# A minibinder against a TACK group arrestin-like protein

The starting design was a 77-residue minibinder that lay against its target with one strand and one helix. The target was an arrestin-like N-terminal domain-containing protein from the TACK group, and the sequence used may be a single domain of it. All structures and binding outcomes here were predicted by a model, and none was measured in an experiment.

Target sequence: MGLRIDVRITNVSGERLWDYDKPLPSRASLSIDINIMEPTRTQGGMEAPFMFMISYSPPLAHISVKGRVVVTGTNEEVEGMVQEHKRSRQPPAPLLQAVSTACLAEAIVLCRSLNVPPPIPPLTPPPSQPERSQEGGPLSYTR

Starting design: GLLTEEEVMEAFKDFMAEKDSKEALERFGKWLTEEMEKGRLPYKEIRVKPEKMKKSKKGEFILRPVIEFEYLSPEEQ

Folding the sequences together gives this model.
Amino acid sequence: MGLRIDVRITNVSGERLWDYDKPLPSRASLSIDINIMEPTRTQGGMEAPFMFMISYSPPLAHISVKGRVVVTGTNEEVEGMVQEHKRSRQPPAPLLQAVSTACLAEAIVLCRSLNVPPPIPPLTPPPSQPERSQEGGPLSYTR
Amino acid sequence: GLLTEEEVMEAFKDFMAEKDSKEALERFGKWLTEEMEKGRLPYKEIRVKPEKMKKSKKGEFILRPVIEFEYLSPEEQ
Repeated sequence: MGLRIDVRITNVSGERLWDYDKPLPSRASLSIDINIMEPTRTQGGMEAPFMFMISYSPPLAHISVKGRVVVTGTNEEVEGMVQEHKRSRQPPAPLLQAVSTACLAEAIVLCRSLNVPPPIPPLTPPPSQPERSQEGGPLSYTR
Repeated sequence: GLLTEEEVMEAFKDFMAEKDSKEALERFGKWLTEEMEKGRLPYKEIRVKPEKMKKSKKGEFILRPVIEFEYLSPEEQ
């Protein structure tokens, strides 16, 4: 059996910053900050704290997901991962993949709740820029 | 039709399985642009820039992709 990776989220946070009375901008950028901290060896493997944050320009929202990634496996498998990390000065690819995937899934939910663009295109993009009037908007769709 | 959230997440997972995170993000960004050009994403423009903020002093790693985008208007979709 190979390495097992478990992403344990301990905190999710989101705050909308953009005024609901303003239309969302049609052009924006977002920055995702993925920080996987120094791993600590455990009895059955290793674990590392992580932080995942999204910032927008213009400031639509800020979102964070925090927790620990826990790896279990044989001593040989875990030591190989640690040595690869030291050599490459990057998190092992499986850890980065697992943390980023889990955090993106949470961020999409938070973005939906805050009605801001997701970090990865969702099945329902943000509604068209709100106009002052009600005619032809997405609201007529929901009856 | 448009790509689903699941389809984009699966593509992201596949790219991020590569050892070089910067190359992985560059390829993901290229794939997003191609799908946008096929009309599978609701953007006029989407671009991923794989930037590192800084080297960690304690073995931490910071990966900071920047995603720039411009939505299609409802009339253009």

Strand 2 of the binder ran antiparallel to a target strand. Binder F61, L63, P65, I67, F69 and Y71 made backbone hydrogen bonds with target I36, I34, I32, L30, A28 and S26, respectively. On helix 1, binder E5, M9, F12, K13 and M16 followed the target helix from L96 to R112, while binder V8 met I120 in a proline-rich target loop.

Each mutant was made from the best design so far, the incumbent, and compared with it. All mutations were in the binder.

## Strand 2 and the loop before it

V66P scored far below the starting design. The valine, in the middle of strand 2, had only grazed target L30 and S31, yet with proline there the binder could not be placed with confidence. Proline removes a backbone NH and restricts the chain's geometry, so the likely cost was a distorted pairing strand.

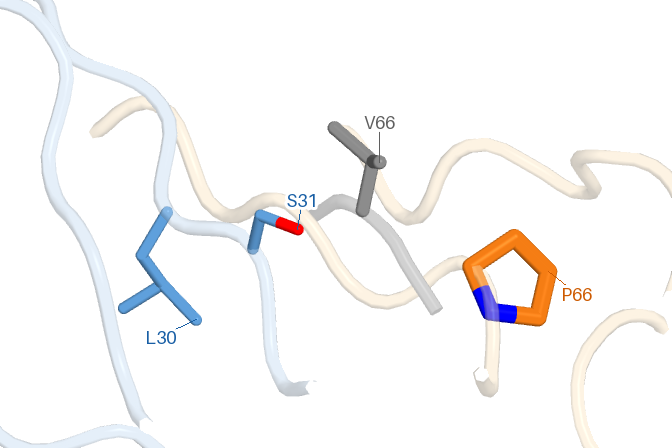
V66P laid onto the earlier design's pose, with the old side chain in gray, the new one in orange, and target L30 and S31 in blue. Throughout, dashed lines are the polar contacts of just the one model drawn; the text follows the consensus of the predictions, so the two can differ.

K58Y was computed to be about neutral, and the lysine was retained. From its loop just before strand 2, it had made marginal contact with target E38. The tyrosine found no consistent partner, which suggested that neither side chain contributed much to the interface.

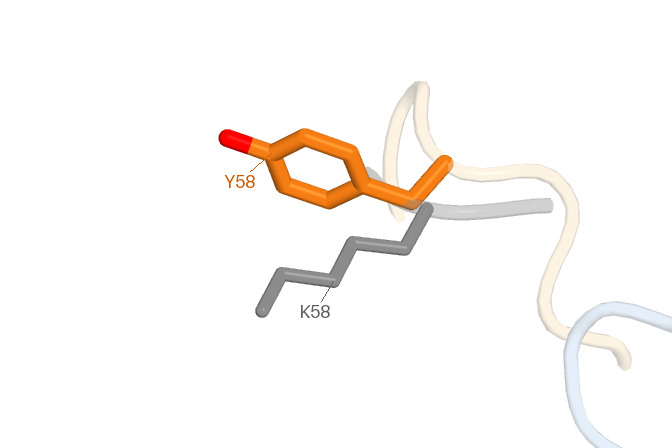
K58Y in close-up, with no target residue near enough to be drawn.

F61M underperformed in silico and was dropped. The phenylalanine had rested against target Q90 and P91 while its backbone paired with target I36. Methionine kept none of this and only brushed target R89. Contacts from binder F12 to target I120 and from binder E60 to target M37 also disappeared. A flexible chain seemed less able than a rigid ring to hold this end of the strand down.

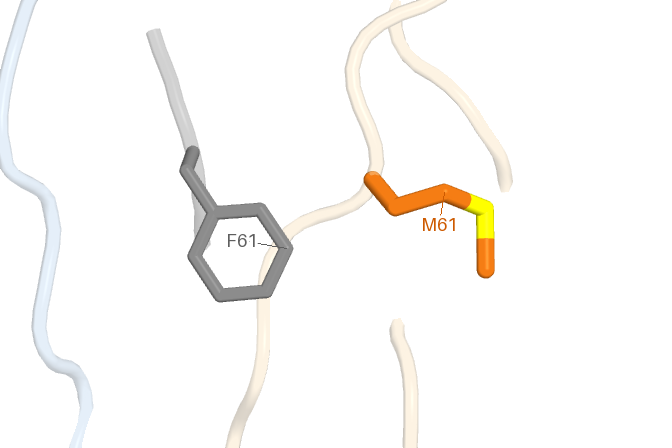
F61M with the old binder laid onto the new pose and no target residue near enough to be drawn.

The calculation strongly disfavored L63P. The leucine had served strand 2 in two ways, pairing with the backbone of target I34 and leaning on target L96, and the mutant had no reliable placement. Proline can neither donate a backbone hydrogen bond nor reach as far as leucine, so both roles probably suffered.

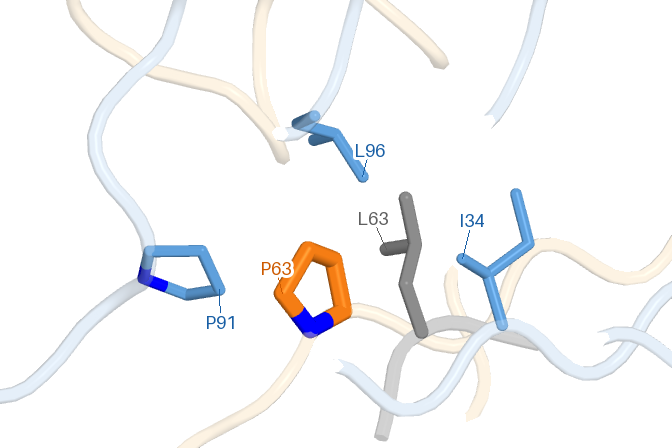
L63P with target I34, P91 and L96.

## Helix 1 and position 61

E5Q was computed to be favorable, and this mutant became the incumbent. Near the start of helix 1, the glutamate had touched target I108 and formed a salt bridge with target R112. Glutamine gave up the salt bridge but stayed against I108, reached target P122 and hydrogen-bonded to the backbone of target I120. An amide can donate a hydrogen bond to a backbone carbonyl, which a carboxylate cannot, and this may have tied the helix to the target's proline-rich loop.

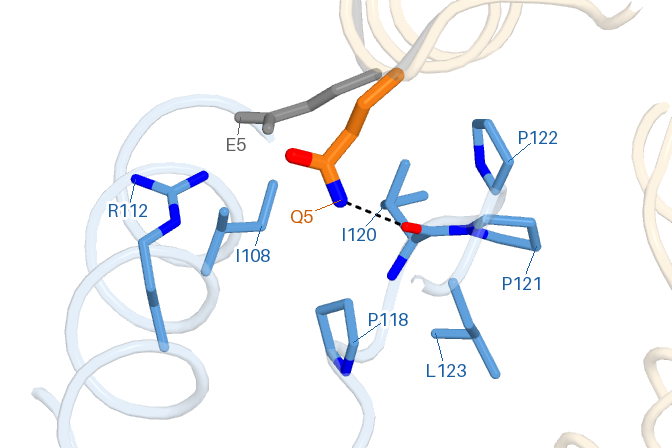
E5Q among target residues including I108, R112, I120 and P122.

F61L, made with Q5 in place, was predicted to destabilize the complex greatly. In the incumbent, the ring lay against target H85, S88, R89, Q90 and P91. Leucine only skimmed the last three, and the backbone bond to target I36 was gone. Binder D20, S21 and M53 all lost hold of target Q90, although binder R64 gained a contact with target S31. Hydrophobicity alone was apparently not enough at this site.

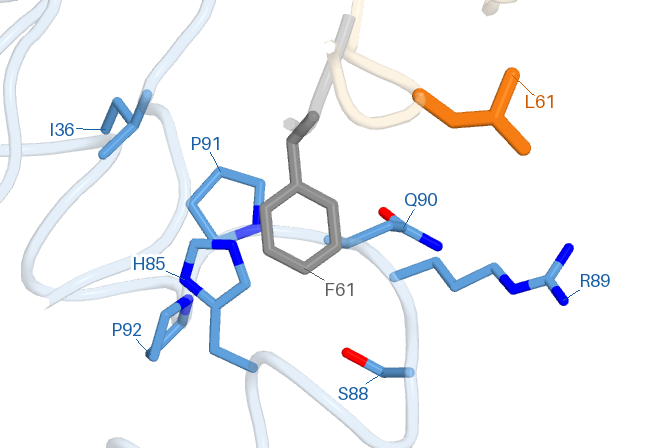
F61L with target I36, H85 and the stretch from S88 to P92.

M16L scored below the incumbent. Toward the end of helix 1, methionine had spanned target L96 and Q97, whereas leucine reached only L96. Binder Q5 picked up target P118 and binder M9 picked up target I108, but binder F12 left target S100 and binder F69 left target L30. The shorter, branched side chain may have changed how the helix sat, and the methionine was kept.

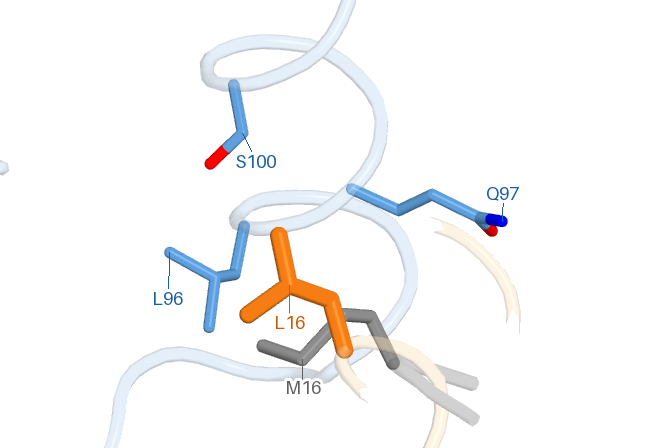
M16L beside target L96, Q97 and S100.

F61K was computed to be highly unfavorable. Where phenylalanine had paired with target I36 and covered target H85 and S88 through P91, lysine left the model without a trustworthy binding arrangement. Losing the ring and placing a charge in a closely packed spot could both have contributed.

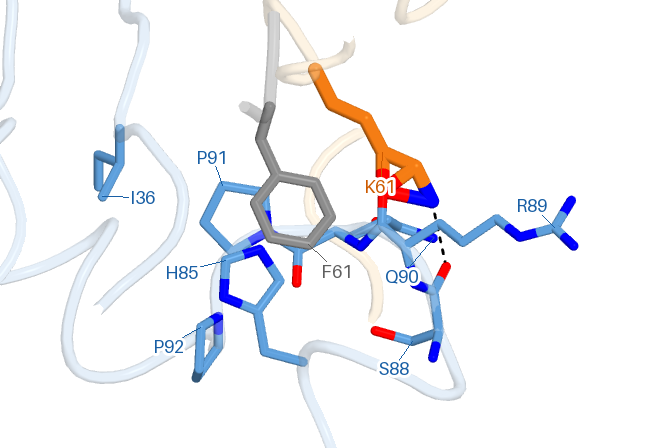
F61K with target I36, H85 and S88 through P92.

V8F underperformed by a wide margin in silico. The valine on helix 1 had fitted against target I120 and P121, and the mutant could not be confidently positioned. There was probably too little room between the helix and the target loop for an aromatic ring. The incumbent still carried E5Q alone.

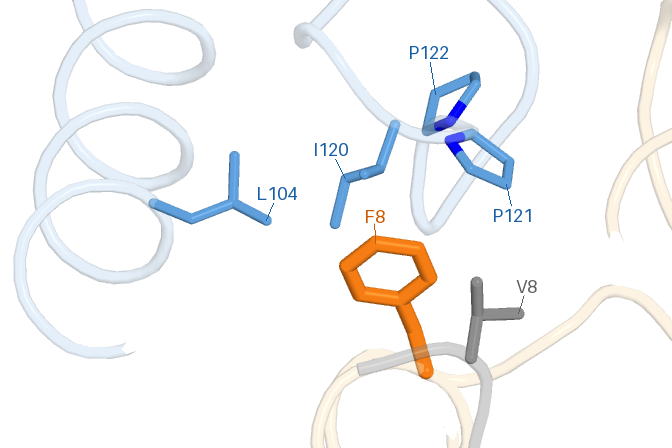
V8F with target L104, I120, P121 and P122.

## The middle of strand 2 and the loop after helix 1

I67A was heavily disfavored by the calculation. Isoleucine had engaged target L30 through both backbone pairing and side-chain contact, and with alanine no dependable complex emerged. Alanine offers much less nonpolar surface and is less inclined to form a strand, and either could explain the result.

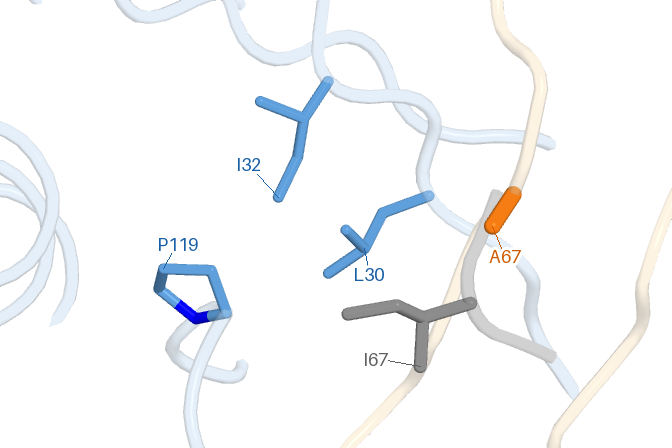
I67A laid onto the earlier design's pose, with target L30, I32 and P119.

I67L also scored far below the incumbent. Although leucine matches isoleucine in size, the pairing and packing with target L30 gave way to an uncertain placement. Taken with the alanine result, this suggested that the position depended on isoleucine's shape, whose branch at the beta carbon suits an extended backbone.

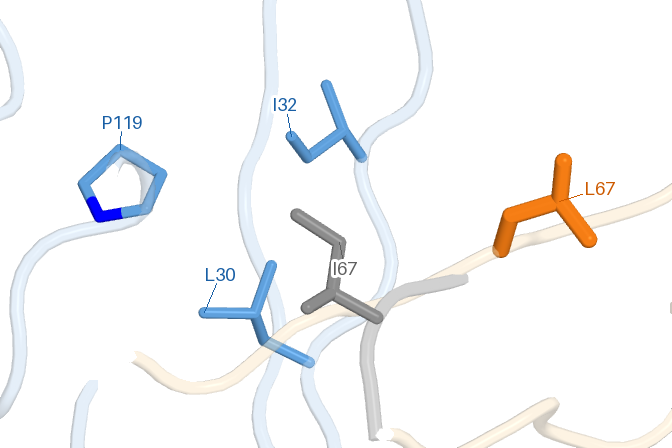
I67L overlaid on the earlier design's pose, next to target L30, I32 and P119.

R64W was predicted to be severely destabilizing. The arginine on strand 2 had lain against target D33 and formed a salt bridge with it, while the tryptophan mutant had no convincing bound position. A bulky neutral ring was presumably a poor neighbor for an aspartate that had been paired with a positive charge.

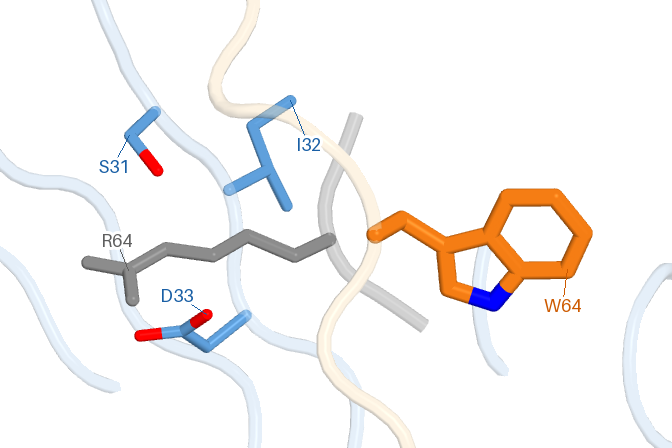
R64W laid onto the earlier design's pose, with target S31, I32 and D33.

E18N fell far below the incumbent in the calculation. The glutamate, in the loop after helix 1, had made only glancing contact with target A93, yet the model could not settle on a placement for the mutant. The contacts did not explain so large a loss.

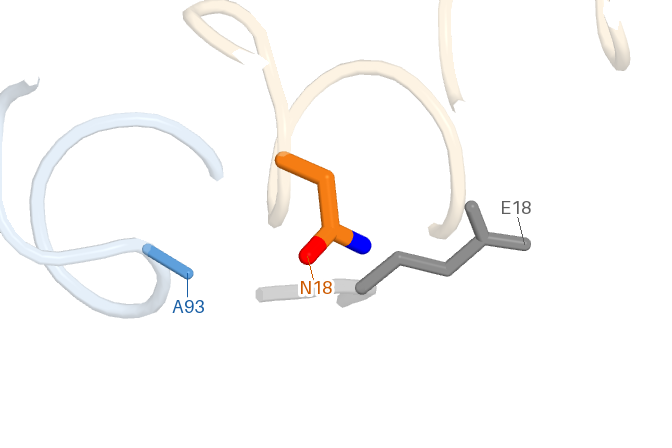
E18N laid onto the earlier design's pose, with target A93.

## The backbone-paired positions of strand 2

F61A was computed to be very unfavorable. Alanine lost the backbone bond to target I36 and the ring's broad contact with target H85 and S88 through P91, leaving faint touches on target I34, N35, I36 and P91. As with leucine, binder D20, S21 and M53 let go of target Q90. The ring therefore appeared to support neighboring contacts as well as its own.

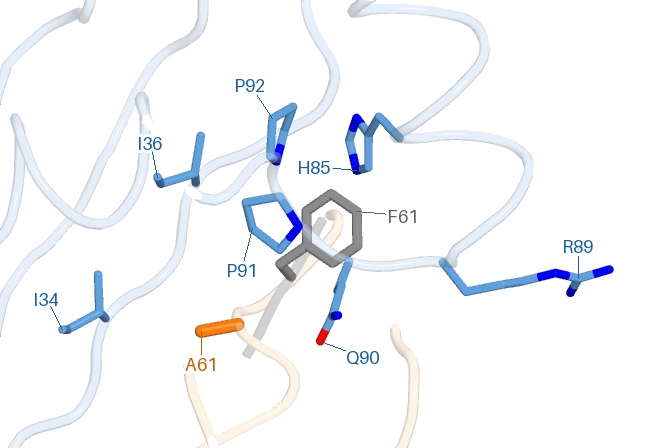
F61A with target I34, I36, H85 and R89 through P92.

F69Q outperformed the incumbent by a large margin in silico and was carried forward with E5Q. The phenylalanine had contacted target A28, L30, P117 and L123. Glutamine preserved the backbone pairing with A28 and the contact with L30, and it added a hydrogen bond to the backbone of target P118. Elsewhere, binder L41, F61 and I67 gained contacts with target P121, L96 and I32, respectively, while binder D20 and M53 lost target Q90 and binder P42 lost target P122. As at position 5, an amide had found the backbone of the proline-rich loop. Such loops have carbonyls but few NH groups to satisfy them, which may be why a donor served better than a ring.

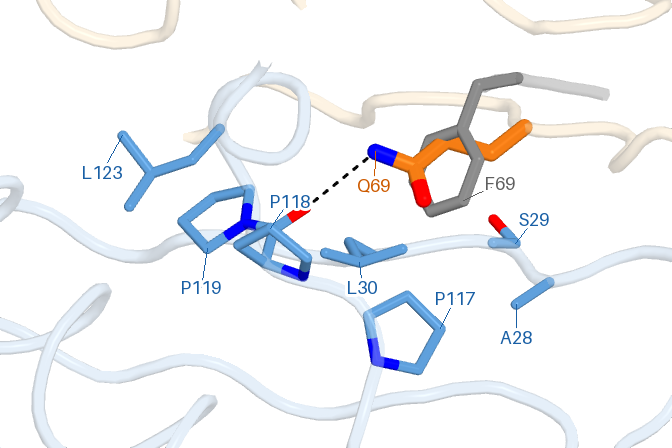
F69Q among target residues including A28, L30, P117, P118 and L123.

F61L, now made on the incumbent with both glutamines, was again strongly disfavored by the calculation. Leucine held on to target Q90 and P91 but lost target L96 and the backbone bond to target I36. Binder M9 gained target I108, and binder I67 traded target P119 for L30. Binder E68 lost its hydrogen bond to target S29, and binder Q69 came away from target L30. The change at the far end of the strand had evidently not made the ring dispensable.

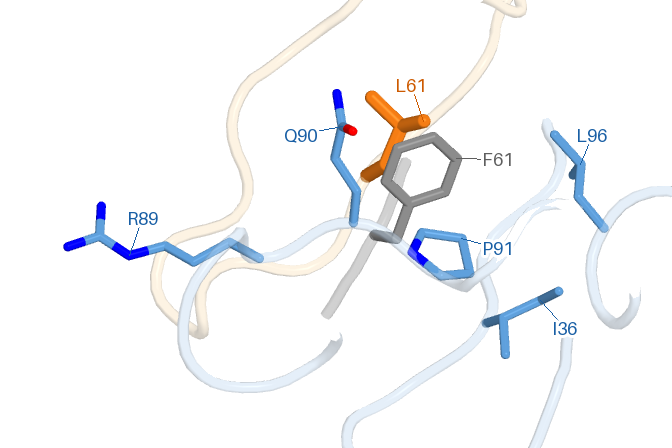
F61L with target I36, R89, Q90, P91 and L96.

P65F was predicted to stabilize the complex and was adopted. Proline and phenylalanine both paired with the backbone of target I32 and lay against that residue, so the local contacts did not account for the gain. Farther away, binder Q5 gained packing against target I120, binder D20 recovered its hydrogen bond to target Q90, and binder K55 bonded to the backbone of target H85. Binder F28 lost target I120, and binder F61 lost target L96. Replacing proline restores a backbone NH and may have allowed a more regular strand, though this mutant could not separate that effect from adding the ring.

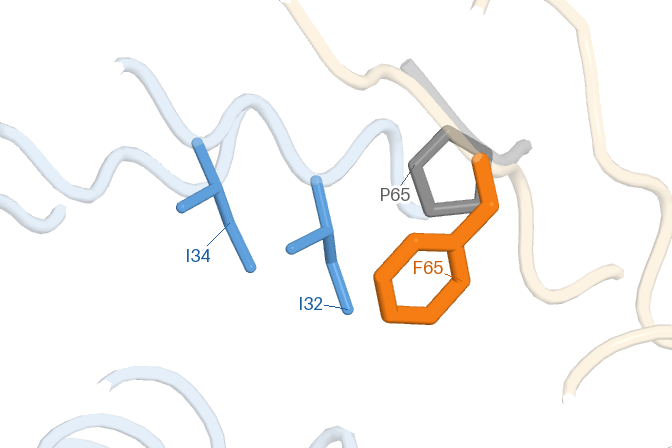
P65F with target I32 and I34.

## The whole interface

The best design overall carried E5Q, P65F and F69Q. It scored far above the starting design, and its interface was predicted with confidence.

Final design: GLLTQEEVMEAFKDFMAEKDSKEALERFGKWLTEEMEKGRLPYKEIRVKPEKMKKSKKGEFILRFVIEQEYLSPEEQ

In this model, the strand pairing still ran from target S26 to I36. Binder Q5 and Q69 bonded to the backbone of target I120 and P118, and Q5 also hydrogen-bonded to target R112. At the other end, binder F61 lay against target H85 and S88 through P91, with binder D20, S21 and M53 meeting target Q90 and binder K55 bonding to nearby target backbone.

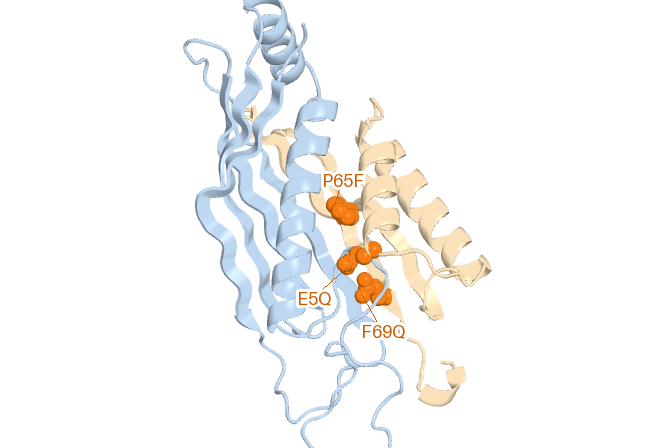
The final complex, with the target in pale blue, the binder in pale orange and the side chains that differ from the start as orange spheres.

## What the target asked of a binder

The predictions favored a binder strand paired along target S26 to I36, with phenylalanine at binder position 61, leucine at 63, arginine at 64 facing target D33, and beta-branched isoleucine at 67. Phenylalanine was preferred to proline at 65. On helix 1, they favored a compact valine at 8 and a long, flexible methionine at 16. Binder M9 and F12 also packed against the target helix but were never varied. At binder positions 5 and 69, the preference was for glutamine, a neutral donor able to reach the backbone of the target's proline-rich loop.

The predictions argued against proline at binder positions 63 and 66, bulky rings at 8 and 64, alanine or leucine at 67, and every nonaromatic replacement tried at 61. They also disfavored asparagine in place of binder E18, a reminder that a residue with little target contact was not necessarily free to change.